Scientist: The target is a DUF3791 domain-containing protein from Bacteroides: MSLINQFNKIENMKAIYNHMKFIIKNDFPEIGVYLYVFQKGKCIADYLQDDSSLCKEVALEEYGVPMDIWQESEDN

The starting binder is an antibody Fv with heavy and light variable domains: VH: EVQLVQSGAEVKKPGSSVKVSCKASGGTFSDYYISWVRQAPGQGLEWMGGINGSTGRANYAQKFQGRVTITADESTSTAYMELSSLRSEDTAVYYCARREKNGPEPDIWGQGTLVTVSS VL: NFMLTQPHSVSESPGKTVTISCTRSSGDIGEFLVYWYQQRPGSAPTTVIYRDDERPSGVPDRFSGSIDSSSNSASLTISGLKTEDEADYYCQSHDRSTVALVFGGGTKLTVL

Where do they meet?

Colleague: Mainly along the target's strand residues K42 to Q49, plus loop residues I31 and D50. With each chain numbered sequentially, heavy CDR2 and CDR3 gather around target I31 and L48 to D50. Light CDR1 lies along target C43 to D46, and light CDR3 meets target D27, F28 and Y34. All structures and binding effects here come from a computer model, not from measurement.

Scientist: What does the first step, heavy K101Y with light R96N, do?

Colleague: It is predicted to be very harmful. Heavy K101, in CDR3, pairs its backbone with that of target L48 and forms a salt bridge with target D50. Light R96, also in a CDR3, bridges to target D27. Both positive charges disappear, but the variant cannot be placed reliably, so its contacts are unknown.

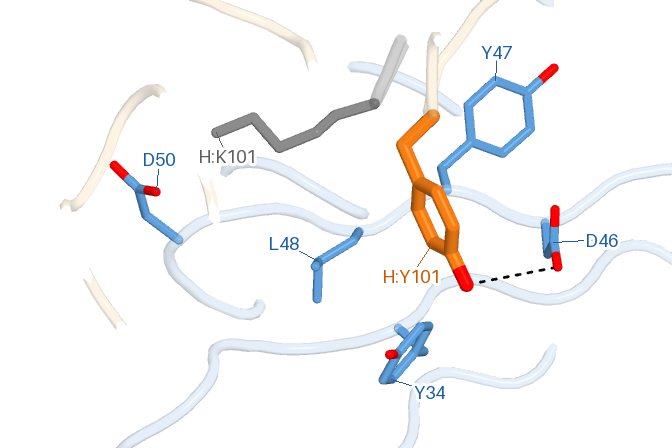
Heavy K101Y near target L48 and D50, with the old side chain gray, the new one orange and target residues blue. These views use one predicted model apiece and draw its polar contacts as dashes; some don't hold up in repeat predictions, and the text doesn't count them.

Scientist: And heavy N52M with heavy A58L?

Colleague: Predicted affinity is much lower. In CDR2, heavy N52 hydrogen-bonds to target D50 and the target I31 backbone, while heavy A58 only grazes the target. Methionine lacks asparagine's hydrogen-bond donor, which may matter, though no dependable complex emerges.

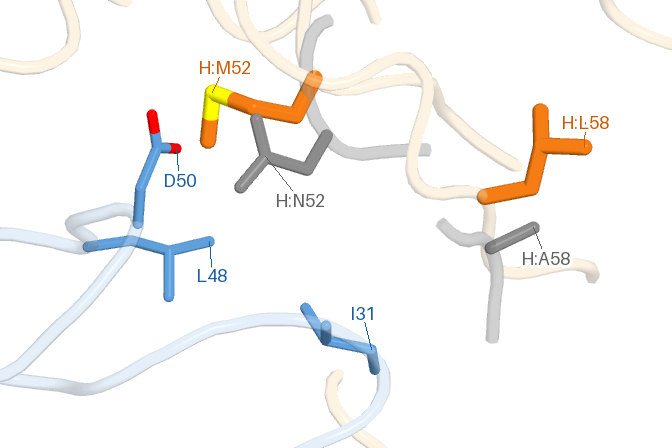
Heavy N52M and A58L beside target I31, L48 and D50.

Scientist: What about heavy K101Q alone?

Colleague: That replacement is predicted to be very harmful, leaving the binding arrangement uncertain. Glutamine could keep the backbone bond to target L48 but cannot form a salt bridge with target D50, so lysine's charge or reach probably counts.

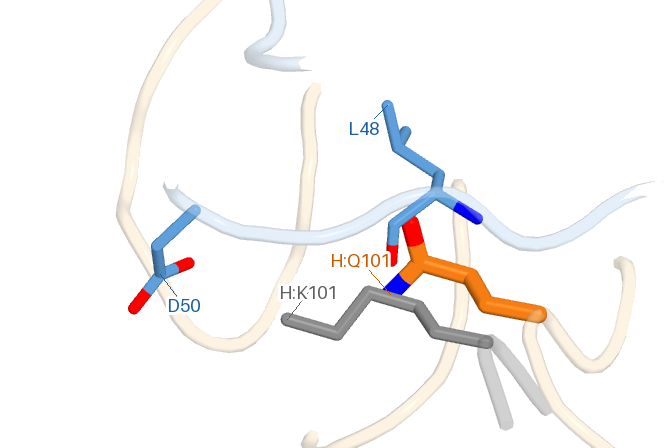
Heavy K101Q beside target L48 and D50.

Scientist: How do heavy K101W and heavy N102L fare?

Colleague: Predicted affinity is far lower, so the start remains the running best. Tryptophan puts uncharged bulk near target L48, and leucine cannot reproduce heavy N102's hydrogen bond to target Q49. Either could contribute, and there is no reliable structure to inspect.

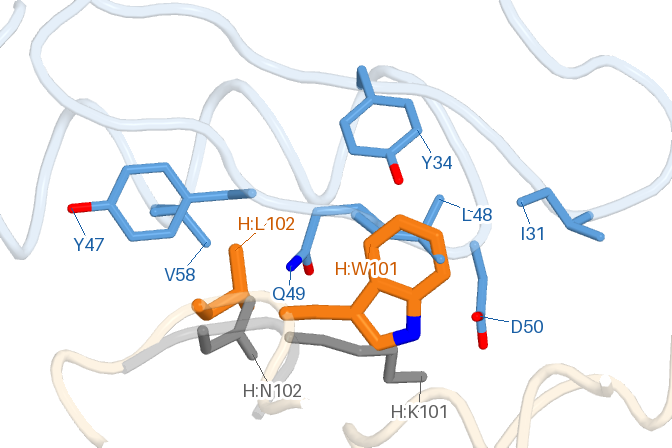
Heavy K101W and N102L laid onto the earlier design's pose, near target L48, Q49 and D50.

Scientist: What happens with light H94M and light V99I?

Colleague: The pair is predicted to be helpful and enters the running best. Light M94 rests against target F28 and Y34, as histidine did, while light I99 keeps valine's contact with target F28 and adds P29. More hydrophobic side chains in CDR3 plausibly suit this aromatic patch, though neither replacement is isolated. Elsewhere, light R51 meets target A45, and heavy K101 loses its salt bridge.

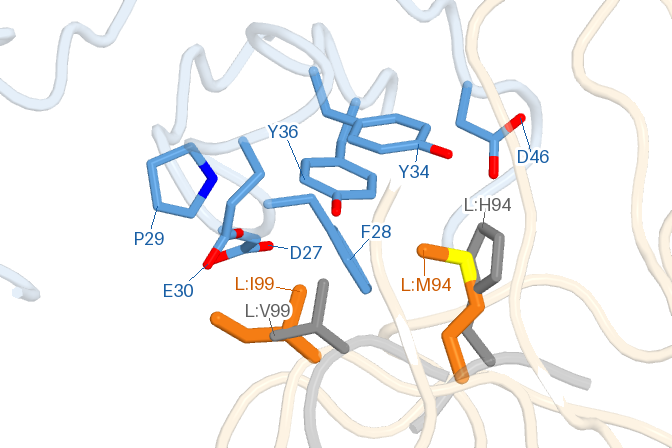
Light H94M and V99I with target F28, P29 and Y34.

Scientist: And heavy N52E with heavy K101Q?

Colleague: This step is predicted to be very harmful and yields no trustworthy placement. Glutamate replaces a hydrogen-bond partner of target D50 with a like charge, possibly repelling it. Heavy K101Q, beside target L48, is already costly alone in the starting design.

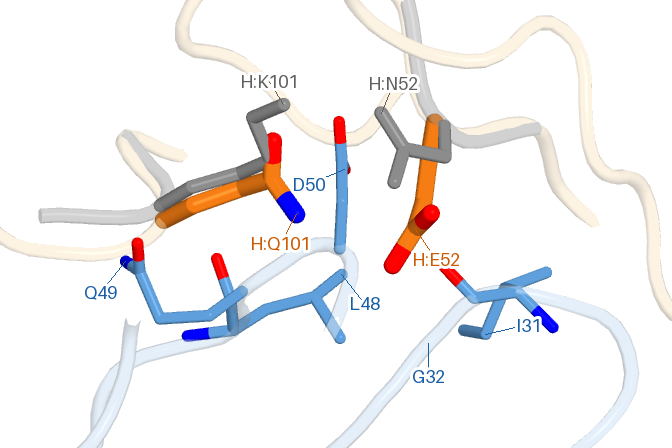
Heavy N52E and K101Q laid onto the earlier design's pose, near target I31, L48 and D50.

Scientist: What about heavy N52Y with heavy P104K?

Colleague: Predicted affinity is higher, and both are carried forward. Heavy Y52 spreads across target I31, L48, Q49 and D50, keeping a hydrogen bond to D50 and bonding to the backbone of L48. Heavy T55 takes over asparagine's bond to the target I31 backbone. In CDR3, where proline made no lasting contact, heavy K104 forms a salt bridge with E62 on a target helix. Either replacement, or both, could explain the gain.

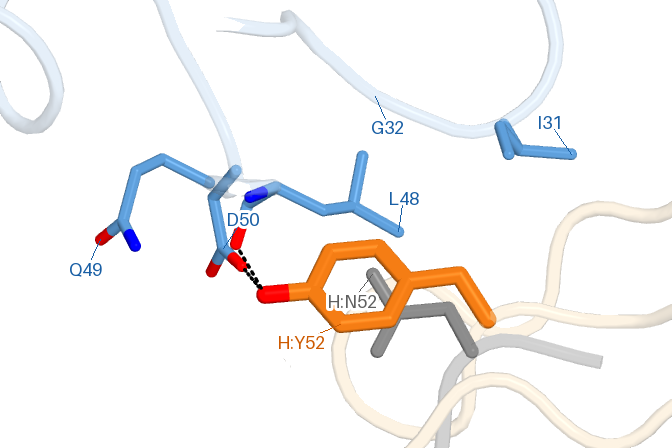
Heavy N52Y among target I31, L48, Q49 and D50.

Scientist: What does light F32W do?

Colleague: It is predicted to be very harmful. Light F32, in CDR1, leans on target Y36. The larger tryptophan may not fit there, although the modelled complex is too uncertain to show a clash.

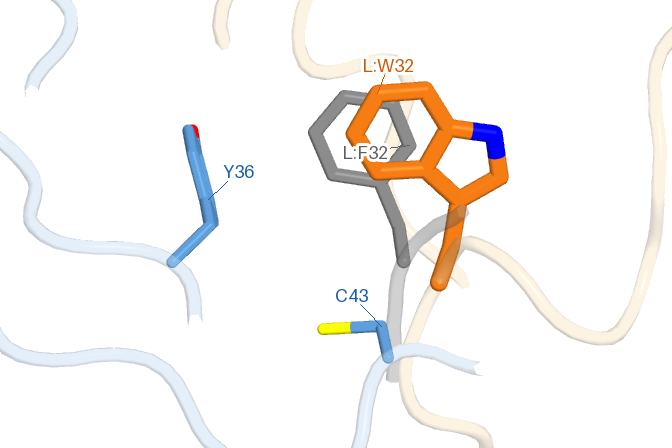
Light F32W near target Y36 and C43.

Scientist: And heavy Y52L with light L33F?

Colleague: Predicted affinity is much lower. Heavy L52 touches only target L48 and loses tyrosine's hydrogen bonds. Light F33 keeps leucine's contacts with target C43 to A45 and adds D46, but the backbone bond between light G30 and target C43 disappears. Lost hydrogen bonds on both chains may outweigh the returning salt bridge from heavy K101.

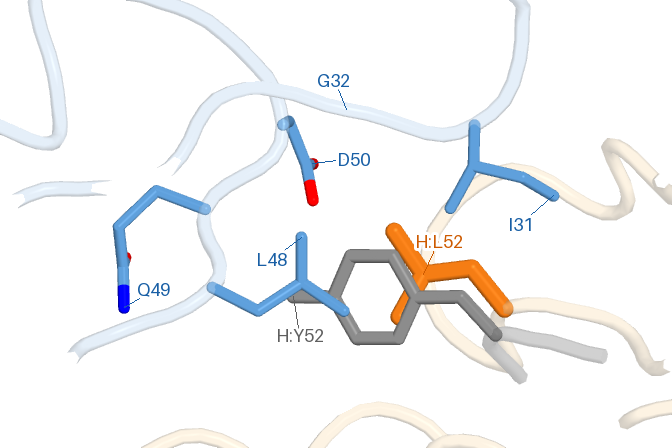
Heavy Y52L with target I31, L48 and D50.

Scientist: How does light R96S fare?

Colleague: This replacement is predicted to be very harmful. In the running best, light R96 sits near the like-charged target K25, whereas serine just brushes target F28. Removing a repulsion ought to help, so the contacts do not explain the result.

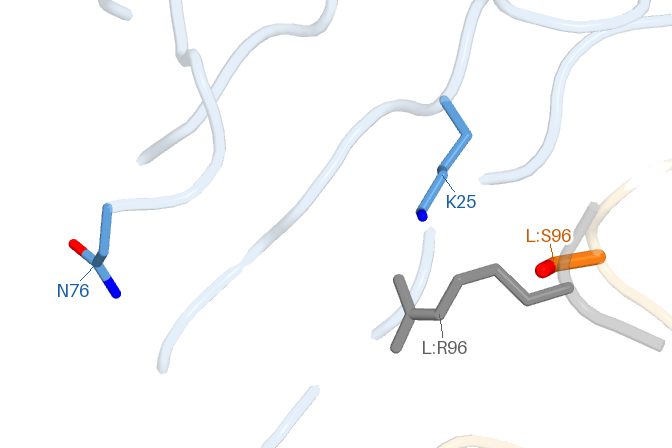
Light R96S near target K25 and N76.

Scientist: What about light L33I with light R96N?

Colleague: Predicted affinity is far lower, with no dependable arrangement. Isoleucine branches closer to the backbone than leucine and may sit poorly along target C43 to A45. Asparagine, like serine, is short and polar, so light R96N could also be responsible.

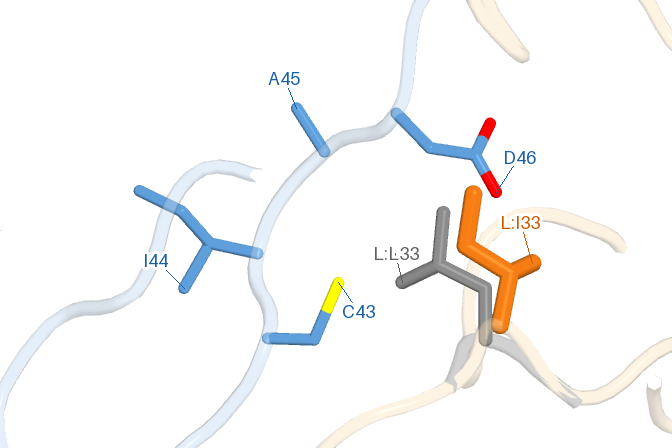
Light L33I laid onto the earlier design's pose, along target C43 to D46.

Scientist: And light F32A?

Colleague: It is predicted to be helpful and joins the running best. Alanine gives up the ring's contact with target Y36 and only skims target C43, while light R96 gains a hydrogen bond to the target N76 backbone. Given the tryptophan result, a small residue here may leave its neighbours room to settle.

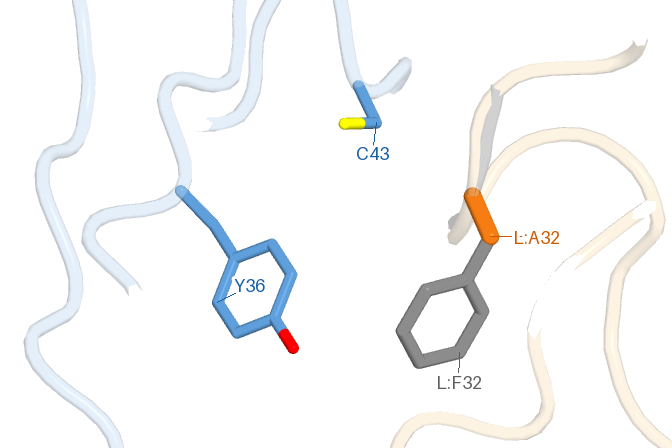
Light F32A near target Y36 and C43.

Scientist: What do heavy Y52K and heavy R57H do?

Colleague: Predicted affinity is lower. Heavy K52 forms a salt bridge with target D50 but loses tyrosine's bond to the target L48 backbone. Heavy H57 keeps arginine's bond to the target E30 backbone while its packing shifts from I31 to E30. Heavy T55 and K101 lose contacts too, and the new charge pair apparently cannot compensate.

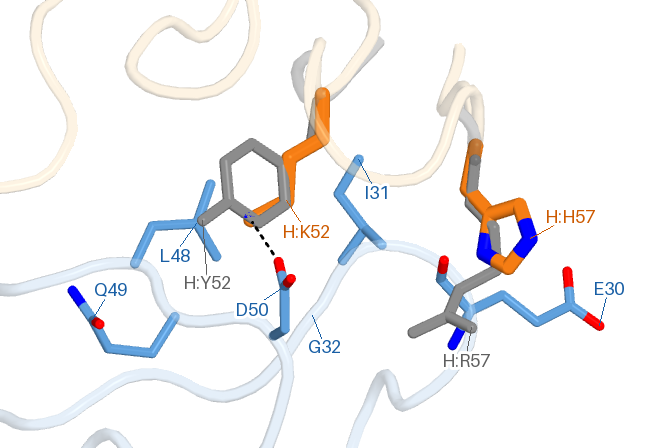
Heavy Y52K and R57H with target E30, I31, L48 and D50.

Scientist: And heavy A58L with light S97K?

Colleague: Together they are predicted to be harmful. Heavy L58 stays at the fringe of target E30 and I31, as alanine did, and light K97 merely grazes target F28, where serine had no stable contact. Heavy R57 gains bonds to the target backbone, but heavy Y33, Y52 and T55 all let go of target I31, which may explain the loss.

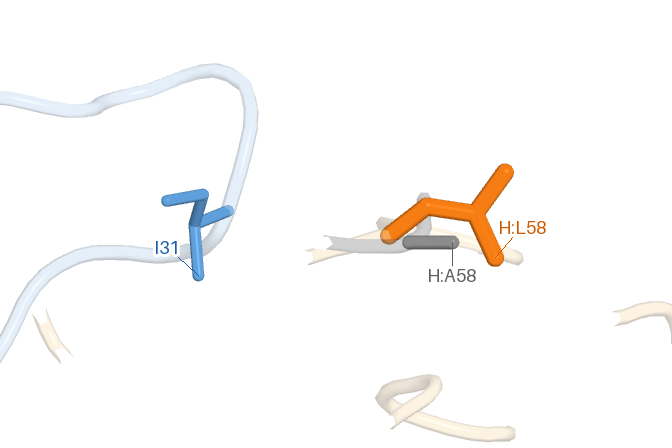
Heavy A58L near target I31.

Scientist: How about heavy K101Q with light L33F?

Colleague: Predicted affinity is much lower, and the complex cannot be modelled with confidence. The step alters both the lysine against target L48 and the leucine along target C43 to A45. Heavy K101Q could account for the drop, so phenylalanine's own effect is unknown.

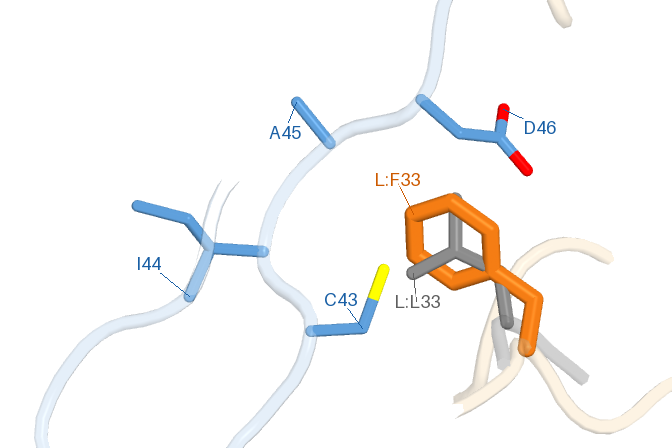
Light L33F along target C43 to D46.

Scientist: What happens with light A32Y and light M94V?

Colleague: This pair is predicted to be very harmful. Tyrosine restores bulk where alanine was favored, and valine may be too short to reach target Y34 and Y36 as light M94 does. Both are inferences, since the variant's placement is unreliable.

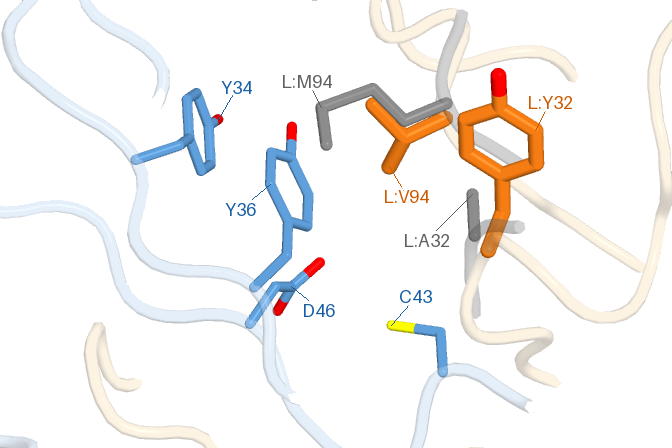
Light A32Y and M94V near target Y34, Y36 and C43.

Scientist: And light R96I?

Colleague: It is predicted to be harmless, with about the same affinity, and the running best keeps arginine. Isoleucine retains the contact that light R96 now makes with target Y36 but drops the bond to target N76. Packing may matter more than charge here, although the serine comparison comes from a design still carrying light F32.

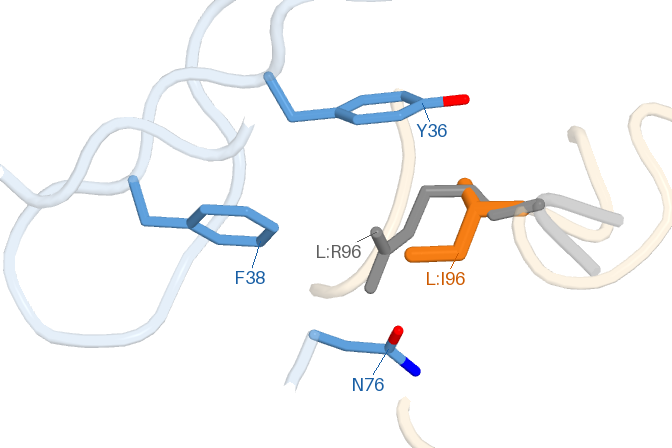
Light R96I with target Y36, F38 and N76.

Scientist: What about heavy K101Q with light R96I?

Colleague: Predicted affinity is far lower. Heavy Q101 still touches target L48 and bonds to its backbone, and light I96 still meets target Y36. However, heavy Y33 loses target I31 and L48, and heavy Y52 trades its bond to the target L48 backbone for one to target Y34. Since light R96I alone changes little, heavy K101Q is the likely cause.

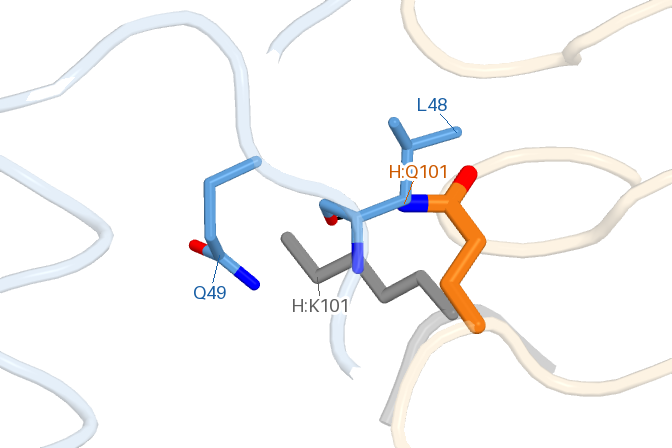
Heavy K101Q beside target L48 and Q49.

Scientist: Which design is best overall?

Colleague: The one carrying heavy N52Y and P104K with light F32A, H94M and V99I. Its interface is confidently modelled, and its predicted affinity is much higher than the start's. Its sequence is: VH: EVQLVQSGAEVKKPGSSVKVSCKASGGTFSDYYISWVRQAPGQGLEWMGGIYGSTGRANYAQKFQGRVTITADESTSTAYMELSSLRSEDTAVYYCARREKNGKEPDIWGQGTLVTVSS VL: NFMLTQPHSVSESPGKTVTISCTRSSGDIGEALVYWYQQRPGSAPTTVIYRDDERPSGVPDRFSGSIDSSSNSASLTISGLKTEDEADYYCQSMDRSTIALVFGGGTKLTVL

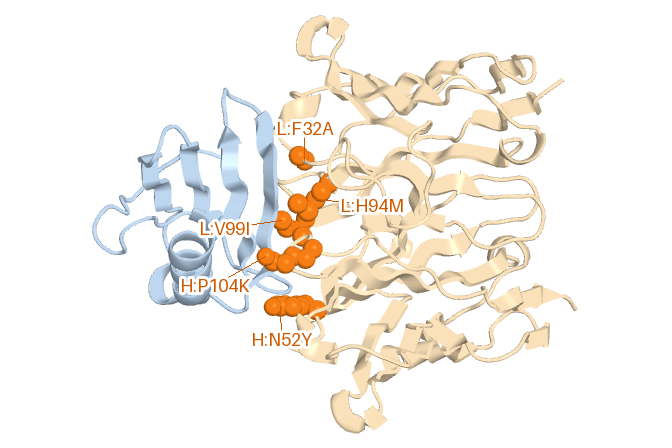
The final complex, with the target pale blue, the binder pale orange and side chains that differ from the start as orange spheres.

Scientist: So what does this target want from a binder?

Colleague: On the heavy chain, the predictions favor tyrosines at 33 and 52 over target I31 and L48, hydrogen-bond donors at 52 and 54 for target D50, and an amide at 102 for target Q49. They consistently favor lysine at heavy 101, even when its salt bridge is absent. Heavy K104 complements target E62, though its benefit is not separated from that of heavy Y52.

On the light chain, they favor keeping G30 and L33 along the target strand and D52 opposite target K42. They also favor a small residue at light 32, hydrophobic methionine and isoleucine at light 94 and 99 by target Y34, and arginine or isoleucine at light 96 against target Y36.

The predictions argue against glutamine at heavy 101, large rings at light 32 and serine at light 96. From paired replacements only, they also discourage giving up heavy Y52, light L33 or light M94, or putting leucine at heavy 58.